The binder covered a patch of azurin from Conchiformibius made mostly of loops, with a few helical residues, where aromatic and aliphatic side chains lay among polar and charged ones. All structures and binding outcomes here were computed, and none was measured.

Target sequence: MKKYLTLPLCLLLLGACSDSSTPTTAKRNSTAATPNAATPATTQALNPECSEIMTGNHSMVYDKPEINIDASKCAEFTVVVRNIGYLPRNARGHNVVIAKDTDESGILADGVDLGAKSDFLKPNDPRVIAHTKLAGGGEEQRVTFKTNHFKPGNNYVYFCSFLGHHKMRGKVNITYPNS

Starting binder, a 63-residue minibinder with two helices: MPTNREMVRDSLDYVALLLRIARQWLERGKDSLPAVKTAFEIIRDHYEFVLEKIKEMEREARQ

Predicted starting complex, target first:
Amino acid sequence: MKKYLTLPLCLLLLGACSDSSTPTTAKRNSTAATPNAATPATTQALNPECSEIMTGNHSMVYDKPEINIDASKCAEFTVVVRNIGYLPRNARGHNVVIAKDTDESGILADGVDLGAKSDFLKPNDPRVIAHTKLAGGGEEQRVTFKTNHFKPGNNYVYFCSFLGHHKMRGKVNITYPNS
Amino acid sequence: MPTNREMVRDSLDYVALLLRIARQWLERGKDSLPAVKTAFEIIRDHYEFVLEKIKEMEREARQ
């Protein structure tokens, strides 16, 4: 396998070192490559009472320190990750993963070697309450999930699963029905 | 918008962080080797990004 296909004659591209031969057009993935046309990110306006937009940047920080979820009002909640950085998903993507605080380390350890293709998460990890896919620079991803998974007495966190993004985390505060 | 020089600096700083993390994992033993490999895959992507930005900066310097 040639990991250095490039040294002598290669032209380099961002991301996938597929073949560097000529594409000077910034093919920033319009990932939008049609396969995702069936998952319209534009189908729904967000209900601001039952949604949150978390904006991450190139410095690997989110614009909000915590997420507040009112489970007494919201049977479902939507989290949007918005990446306003400039690097592609595989180099510095951001996602939002929600789990119990005591599960964060194990989730990260089990996902780290699966890479960006798997959002740095073990598929169907039962410890993950919800997660977005990784968003590359200029992209958004979202997830809608049921709030009945939260239990009083537990502490919940959000975090980015991408390697080295350990500062992208904070509390998830739940308001429970009928305490 | 960051300049090309700022983007290169940012990638170099991140690569330095990933190398430090990978070195620490290497010392933990064989269970950490897949994570070391993942760090190098990300570094490869930044390597490609940096070289492209340097080419842009070289082209701009000739104008």

Mutations and their replacement residues always belong to the binder, and the partners they touch belong to the target.

The first mutant combined A39L and L51E, both in helix 2. Ala39 had grazed Leu163, while Leu51 had no consistent partner. In silico, affinity fell sharply. No reliable pose emerged, so the cause was unclear, though leucine may have been too bulky at 39.

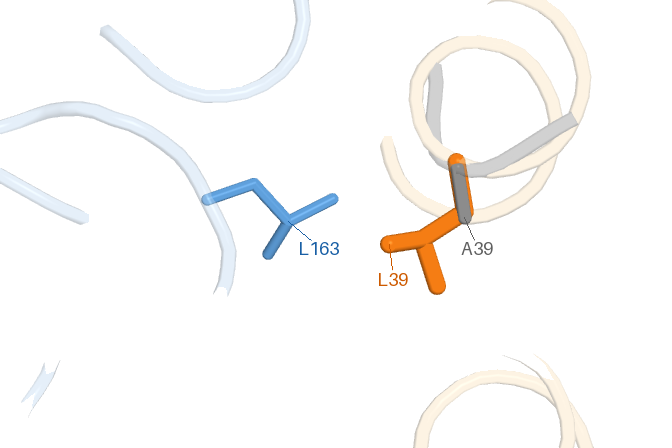
A39L beside target Leu163, overlaid on the earlier pose, with the old side chain gray, the new one orange and target residues blue. Each close-up shows one of several predicted models, with close polar atoms joined by dashes; the discussion ignores those that don't recur across predictions.

Next came R28E, P34G and H46E. Arg28 had no regular partner, Pro34 rested on Asp113, and His46 packed against Leu87 and Ala91, hydrogen bonding to the latter's backbone. Together they raised predicted affinity, giving the best design so far. Glu46 formed a salt bridge with Arg92, Gly34 only brushed Asp113, and Glu28 stayed free. The new charge pair was a plausible contributor, though it was not tested alone.

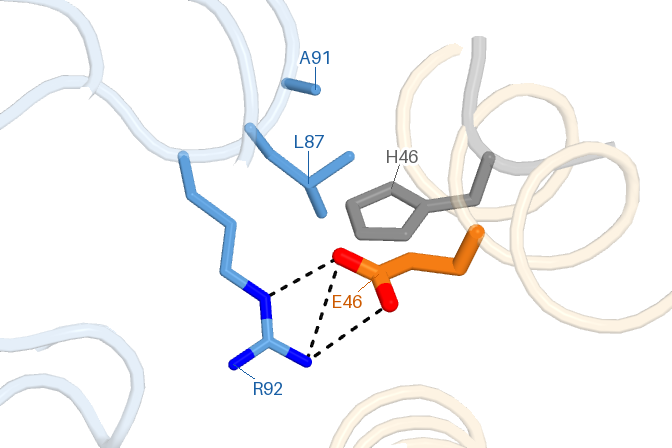
H46E with target Leu87, Ala91 and Arg92.

I21F and T38V were added to that design. Ile21 had skimmed Leu163 and Gly164, while Thr38 touched Phe120 and hydrogen bonded to the Val112 backbone. The binder was predicted to bind more readily, and both mutations were kept. Phe21 reached Leu163 and the target's Leu11, and Val38 settled against Asp113, Gly115 and Phe120. Snug nonpolar packing may have outweighed the lost hydrogen bond.

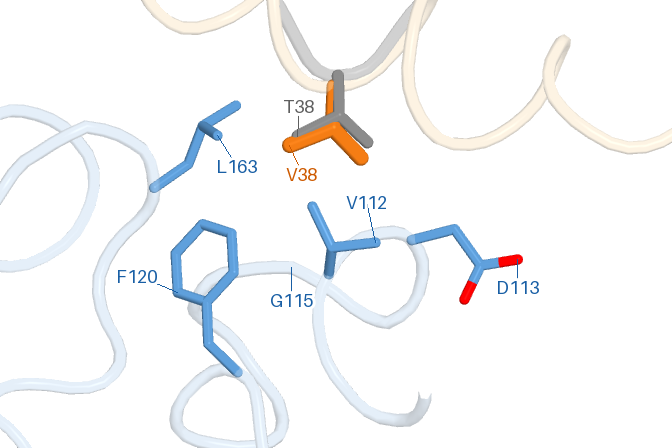
T38V with target Val112, Asp113, Gly115 and Phe120, the old binder overlaid on the new pose.

M7L and D45L followed, where Met7 had leaned on Tyr86 and Asp45 on Ala91. Modeling suggested a gain in affinity, making this the best design so far. In a shifted pose, Leu7 touched both His58 and Tyr86, and Leu45 both Asn90 and Ala91. Replacing a carboxylate that had no charged partner probably made this surface easier to bury.

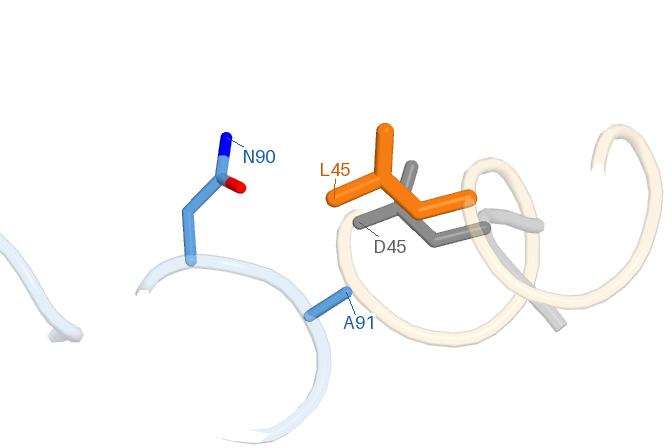
D45L with target Asn90 and Ala91.

The next mutant carried F21I and E28K. Phe21 had sat on Leu163, and Glu28 had no steady contact. Checked in silico, it looked like a wash and was not kept. Ile21 still met Leu163 and Lys28 stayed free, although the pose moved and the binder's Trp25 left Leu163. Apparently neither the ring at 21 nor the acid at 28 was essential.

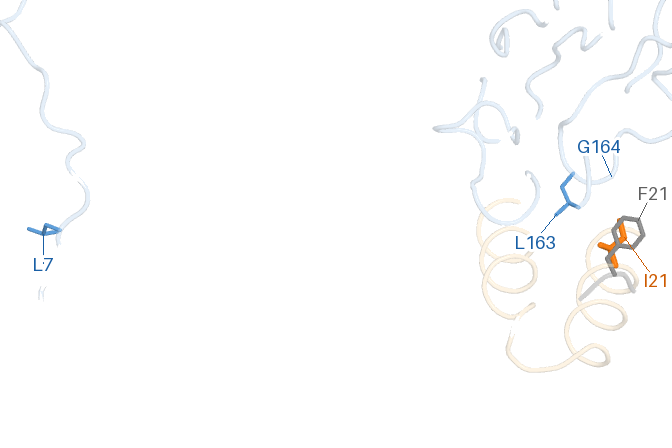
F21I with target Leu163 and Gly164.

S11E, G34F and L45Q went in together. Ser11 had lightly touched Arg92, Gly34 had brushed Asp113, and Leu45 had packed against Asn90 and Ala91. The calculations put affinity far lower, and the mutant was dropped. Glu11 bonded to His58 and Arg92, Phe34 met Asp113 and Leu114, and Gln45 kept leucine's partners. However, the pose shifted, separating the binder's Trp25 from Leu163 and its Ala35 from Val112. The added contacts perhaps came at the expense of the overall fit.

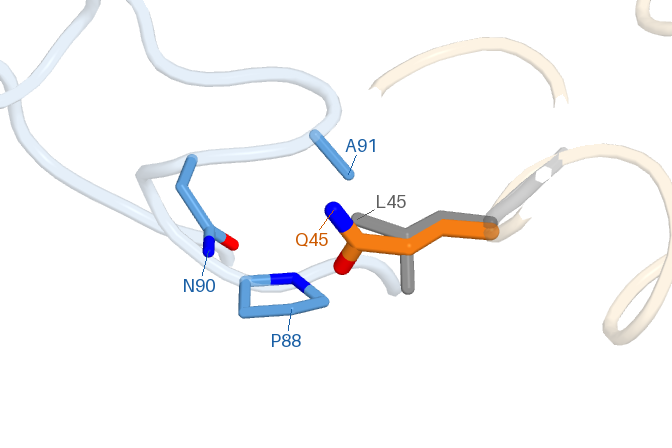
L45Q with target Pro88, Asn90 and Ala91, the old binder overlaid on the new pose.

L7F and D10S changed helix 1, where Leu7 had lain against His58 and Tyr86 and Asp10 had formed a salt bridge with Arg92. Predicted affinity stayed about the same, so the best design so far stood. Phe7 kept both partners in an adjusted pose, and Ser10 hydrogen bonded to Arg92 through side chain and backbone, possibly compensating for the lost charge pair.

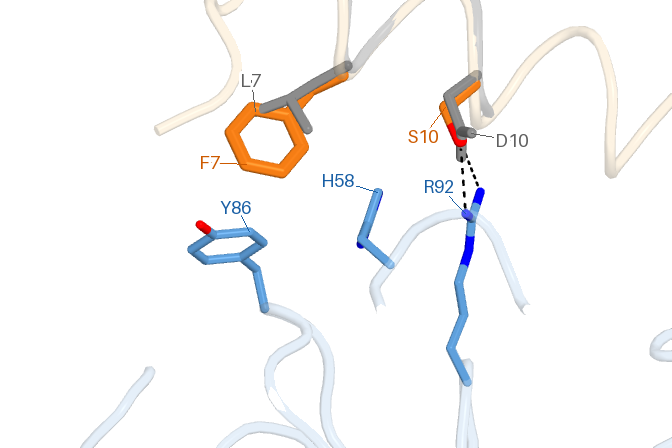
D10S and L7F with target His58, Tyr86 and Arg92, the old binder overlaid on the new pose.

Then came R20W and F49Q. Arg20 had no lasting contact, while Phe49 packed against His58 and Leu87. This binder was expected to bind less readily and was set aside. The pose moved, Trp20 found the target's Leu11 and Leu14, and Gln49 retained only Leu87. Losing the ring against His58 may have cost more than the tryptophan supplied.

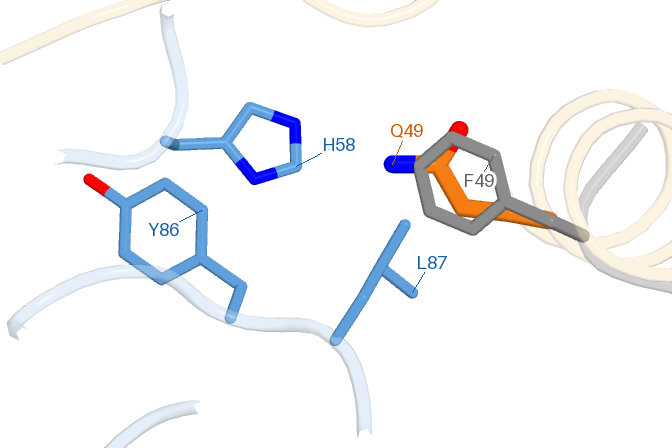
F49Q with target His58, Tyr86 and Leu87.

R20K, E27S and I42Y were tried together. Of the old residues, only Ile42 had steady partners, Phe162 and Leu163. Modeling suggested a large loss of affinity, and none was kept. Positions 20 and 27 stayed free, and Tyr42 added Phe120, but the binder shifted: its Tyr14 lost the hydrogen bond to His165, its Phe21 left Leu163 and its Trp25 left Val112. The larger ring probably wedged helix 1 out of place.

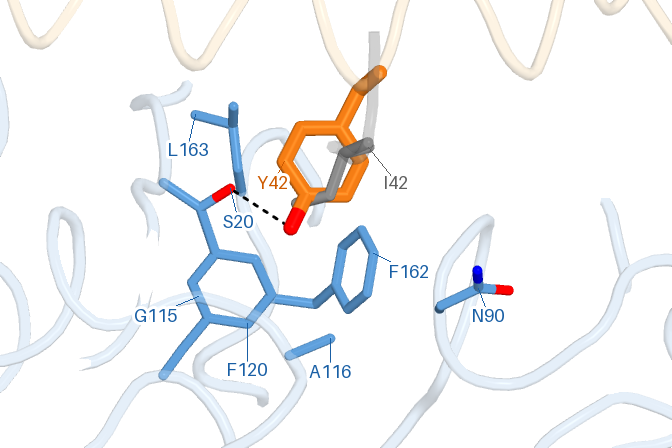
I42Y with target Phe120, Phe162 and Leu163.

Another mutant combined L7F, L18I and L45P. These leucines had touched His58 and Tyr86, Leu163, and Asn90 and Ala91, respectively. In silico it looked like a major downgrade and was discarded. All three replacements kept those partners, but the shifted pose brought the binder's Asp31 near the like-charged Asp113. Since Phe7 had been tolerated earlier, suspicion fell mainly on proline, which disrupts a helix's backbone hydrogen bonds.

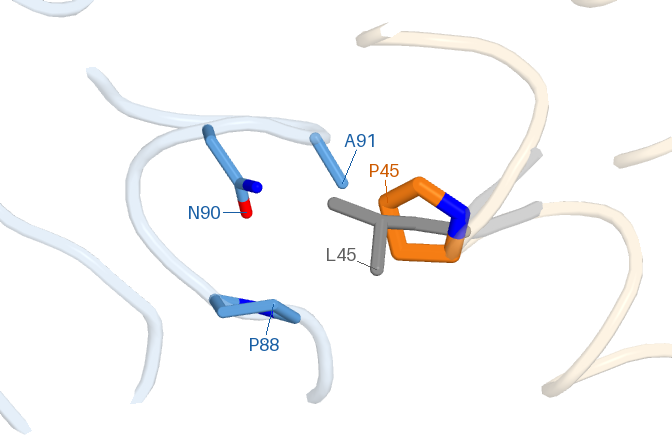
L45P with target Pro88, Asn90 and Ala91, the old binder overlaid on the new pose.

L7V and L18G replaced the leucine on His58 and Tyr86 and the helix 1 leucine on Leu163. Computed affinity dropped steeply, so neither stayed. As the pose moved, Val7 scarcely reached its partners and Gly18 lost contact. Both side chains were probably too short, and glycine also tends to loosen a helix.

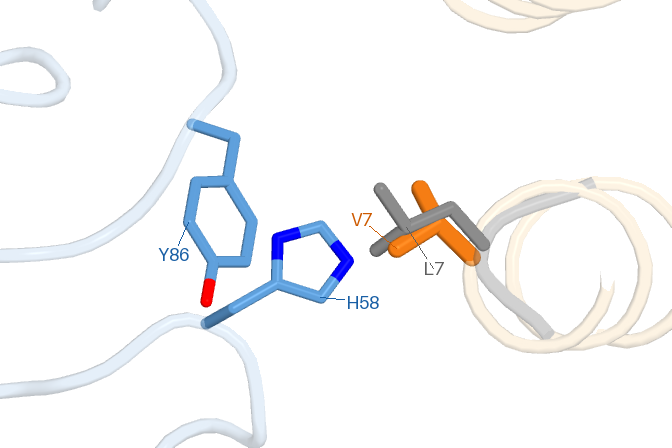
L7V with target His58 and Tyr86, the old binder overlaid on the new pose.

M1N, L7E and I42V came next. Met1 had grazed Tyr86, Leu7 had covered His58 and Tyr86, and Ile42 had met Phe162 and Leu163. Together they lowered predicted affinity greatly and were rejected. In an altered pose, Asn1 had no partner, Glu7 only skimmed Tyr86, Val42 lost Leu163, and the binder's Pro2 left Tyr86. Thinner hydrophobic packing in both places was the likely cause.

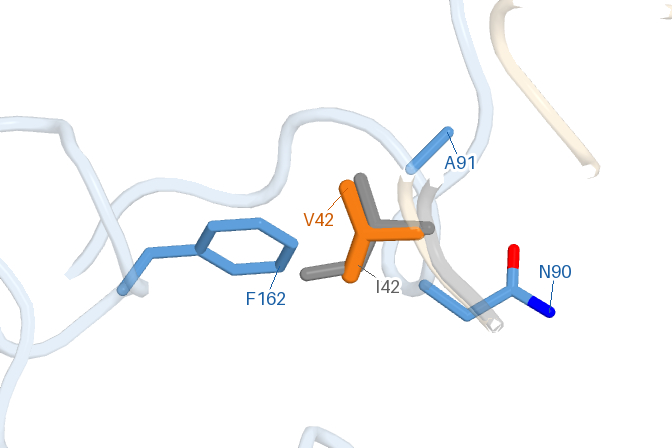
I42V with target Asn90, Ala91 and Phe162, the old binder overlaid on the new pose.

E28Q and E46K altered the uncontacted Glu28 and the Glu46 that paired with Arg92. The binder was predicted to bind far less readily and was not carried forward. No dependable pose was found. Because position 28 had already accepted lysine, repulsion between Lys46 and Arg92 was the more plausible explanation.

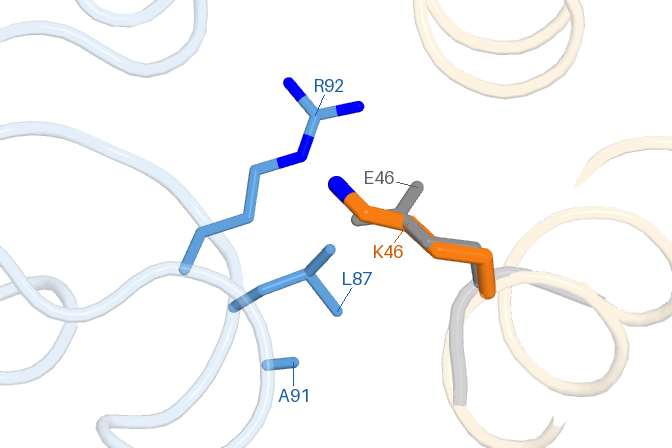
E46K with target Leu87, Ala91 and Arg92, overlaid on the earlier pose.

P2F, Y14S and V38N were then combined. Pro2 had touched Tyr86, and Val38 had touched Asp113, Gly115 and Phe120. Tyr14 had nestled among Met60, Arg92, Gly164 and His165, hydrogen bonding to His165 and the Leu163 backbone. Modeling suggested a severe loss of affinity, and the mutant was dropped. The pose shifted, Phe2 added His58, and Asn38 bonded to the Val112 and Asp113 backbones, but Ser14 merely brushed Arg92. Losing the tyrosine's network probably outweighed those additions.

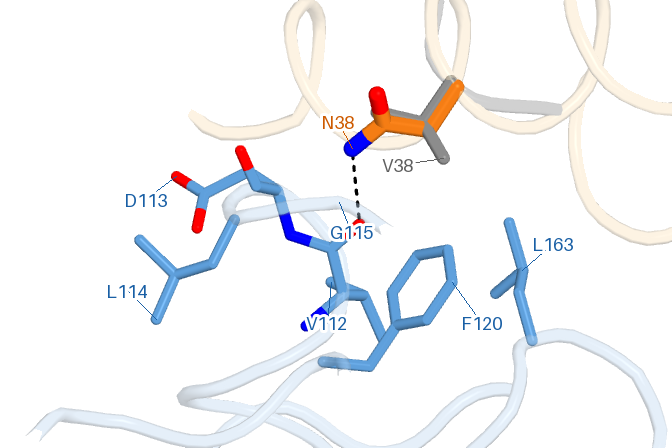
V38N with target Val112, Asp113 and Phe120, the old binder overlaid on the new pose.

F21I, V38M and F49L replaced Phe21 on Leu163, Val38 on Asp113, Gly115 and Phe120, and Phe49 on His58 and Leu87. Checked in silico, this looked like a substantial downgrade. In a displaced pose, Ile21 only grazed Leu163 and Gly164, Met38 extended to Leu163, and Leu49 lost His58. F21I had been tolerated before, so crowding at 38 or the missing ring at 49 seemed likelier causes.

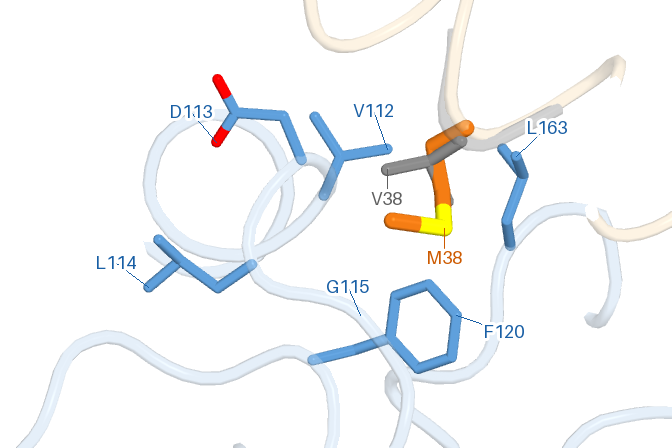
V38M with target Asp113, Gly115, Phe120 and Leu163, the old binder overlaid on the new pose.

The best design overall carried M7L, I21F, R28E, P34G, T38V, D45L and H46E. It was predicted to bind far better than the starting binder, with a confidently modeled interface.

Final sequence: MPTNRELVRDSLDYVALLLRFARQWLEEGKDSLGAVKVAFEIIRLEYEFVLEKIKEMEREARQ

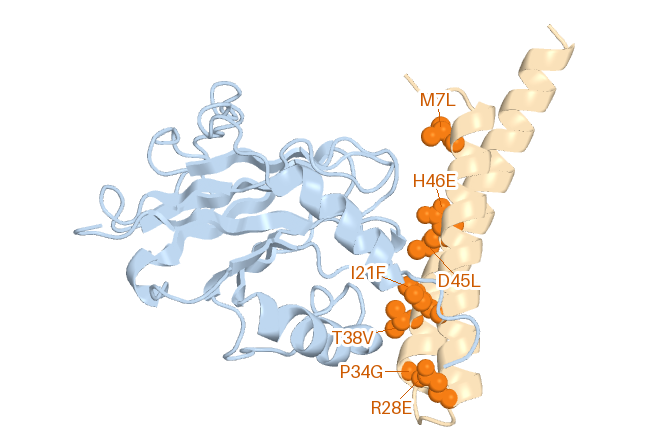
The final complex, with the target pale blue, the binder pale orange and the side chains that differ from the start as orange spheres.

The predictions favored hydrophobic cover for the target's Leu163 and its neighbors, supplied by the binder's Leu18, Trp25, Ile42 and a phenylalanine or isoleucine at 21, with Tyr14 hydrogen bonding alongside. They favored glutamate at 46 facing Arg92, helped by aspartate or serine at 10. Elsewhere they preferred leucine or phenylalanine at 7 against His58 and Tyr86, a compact valine at 38 against Phe120, leucine at 45 over Asn90 and Ala91, and phenylalanine at 49 against His58 and Leu87.

Since every mutation was tested alongside others, these preferences remained inferences. The features they argued against were a positive charge at 46, proline or glycine at helical packing positions such as 45 and 18, smaller side chains at 7, 14, 42 or 49, and extra bulk at 38, 39 or 42.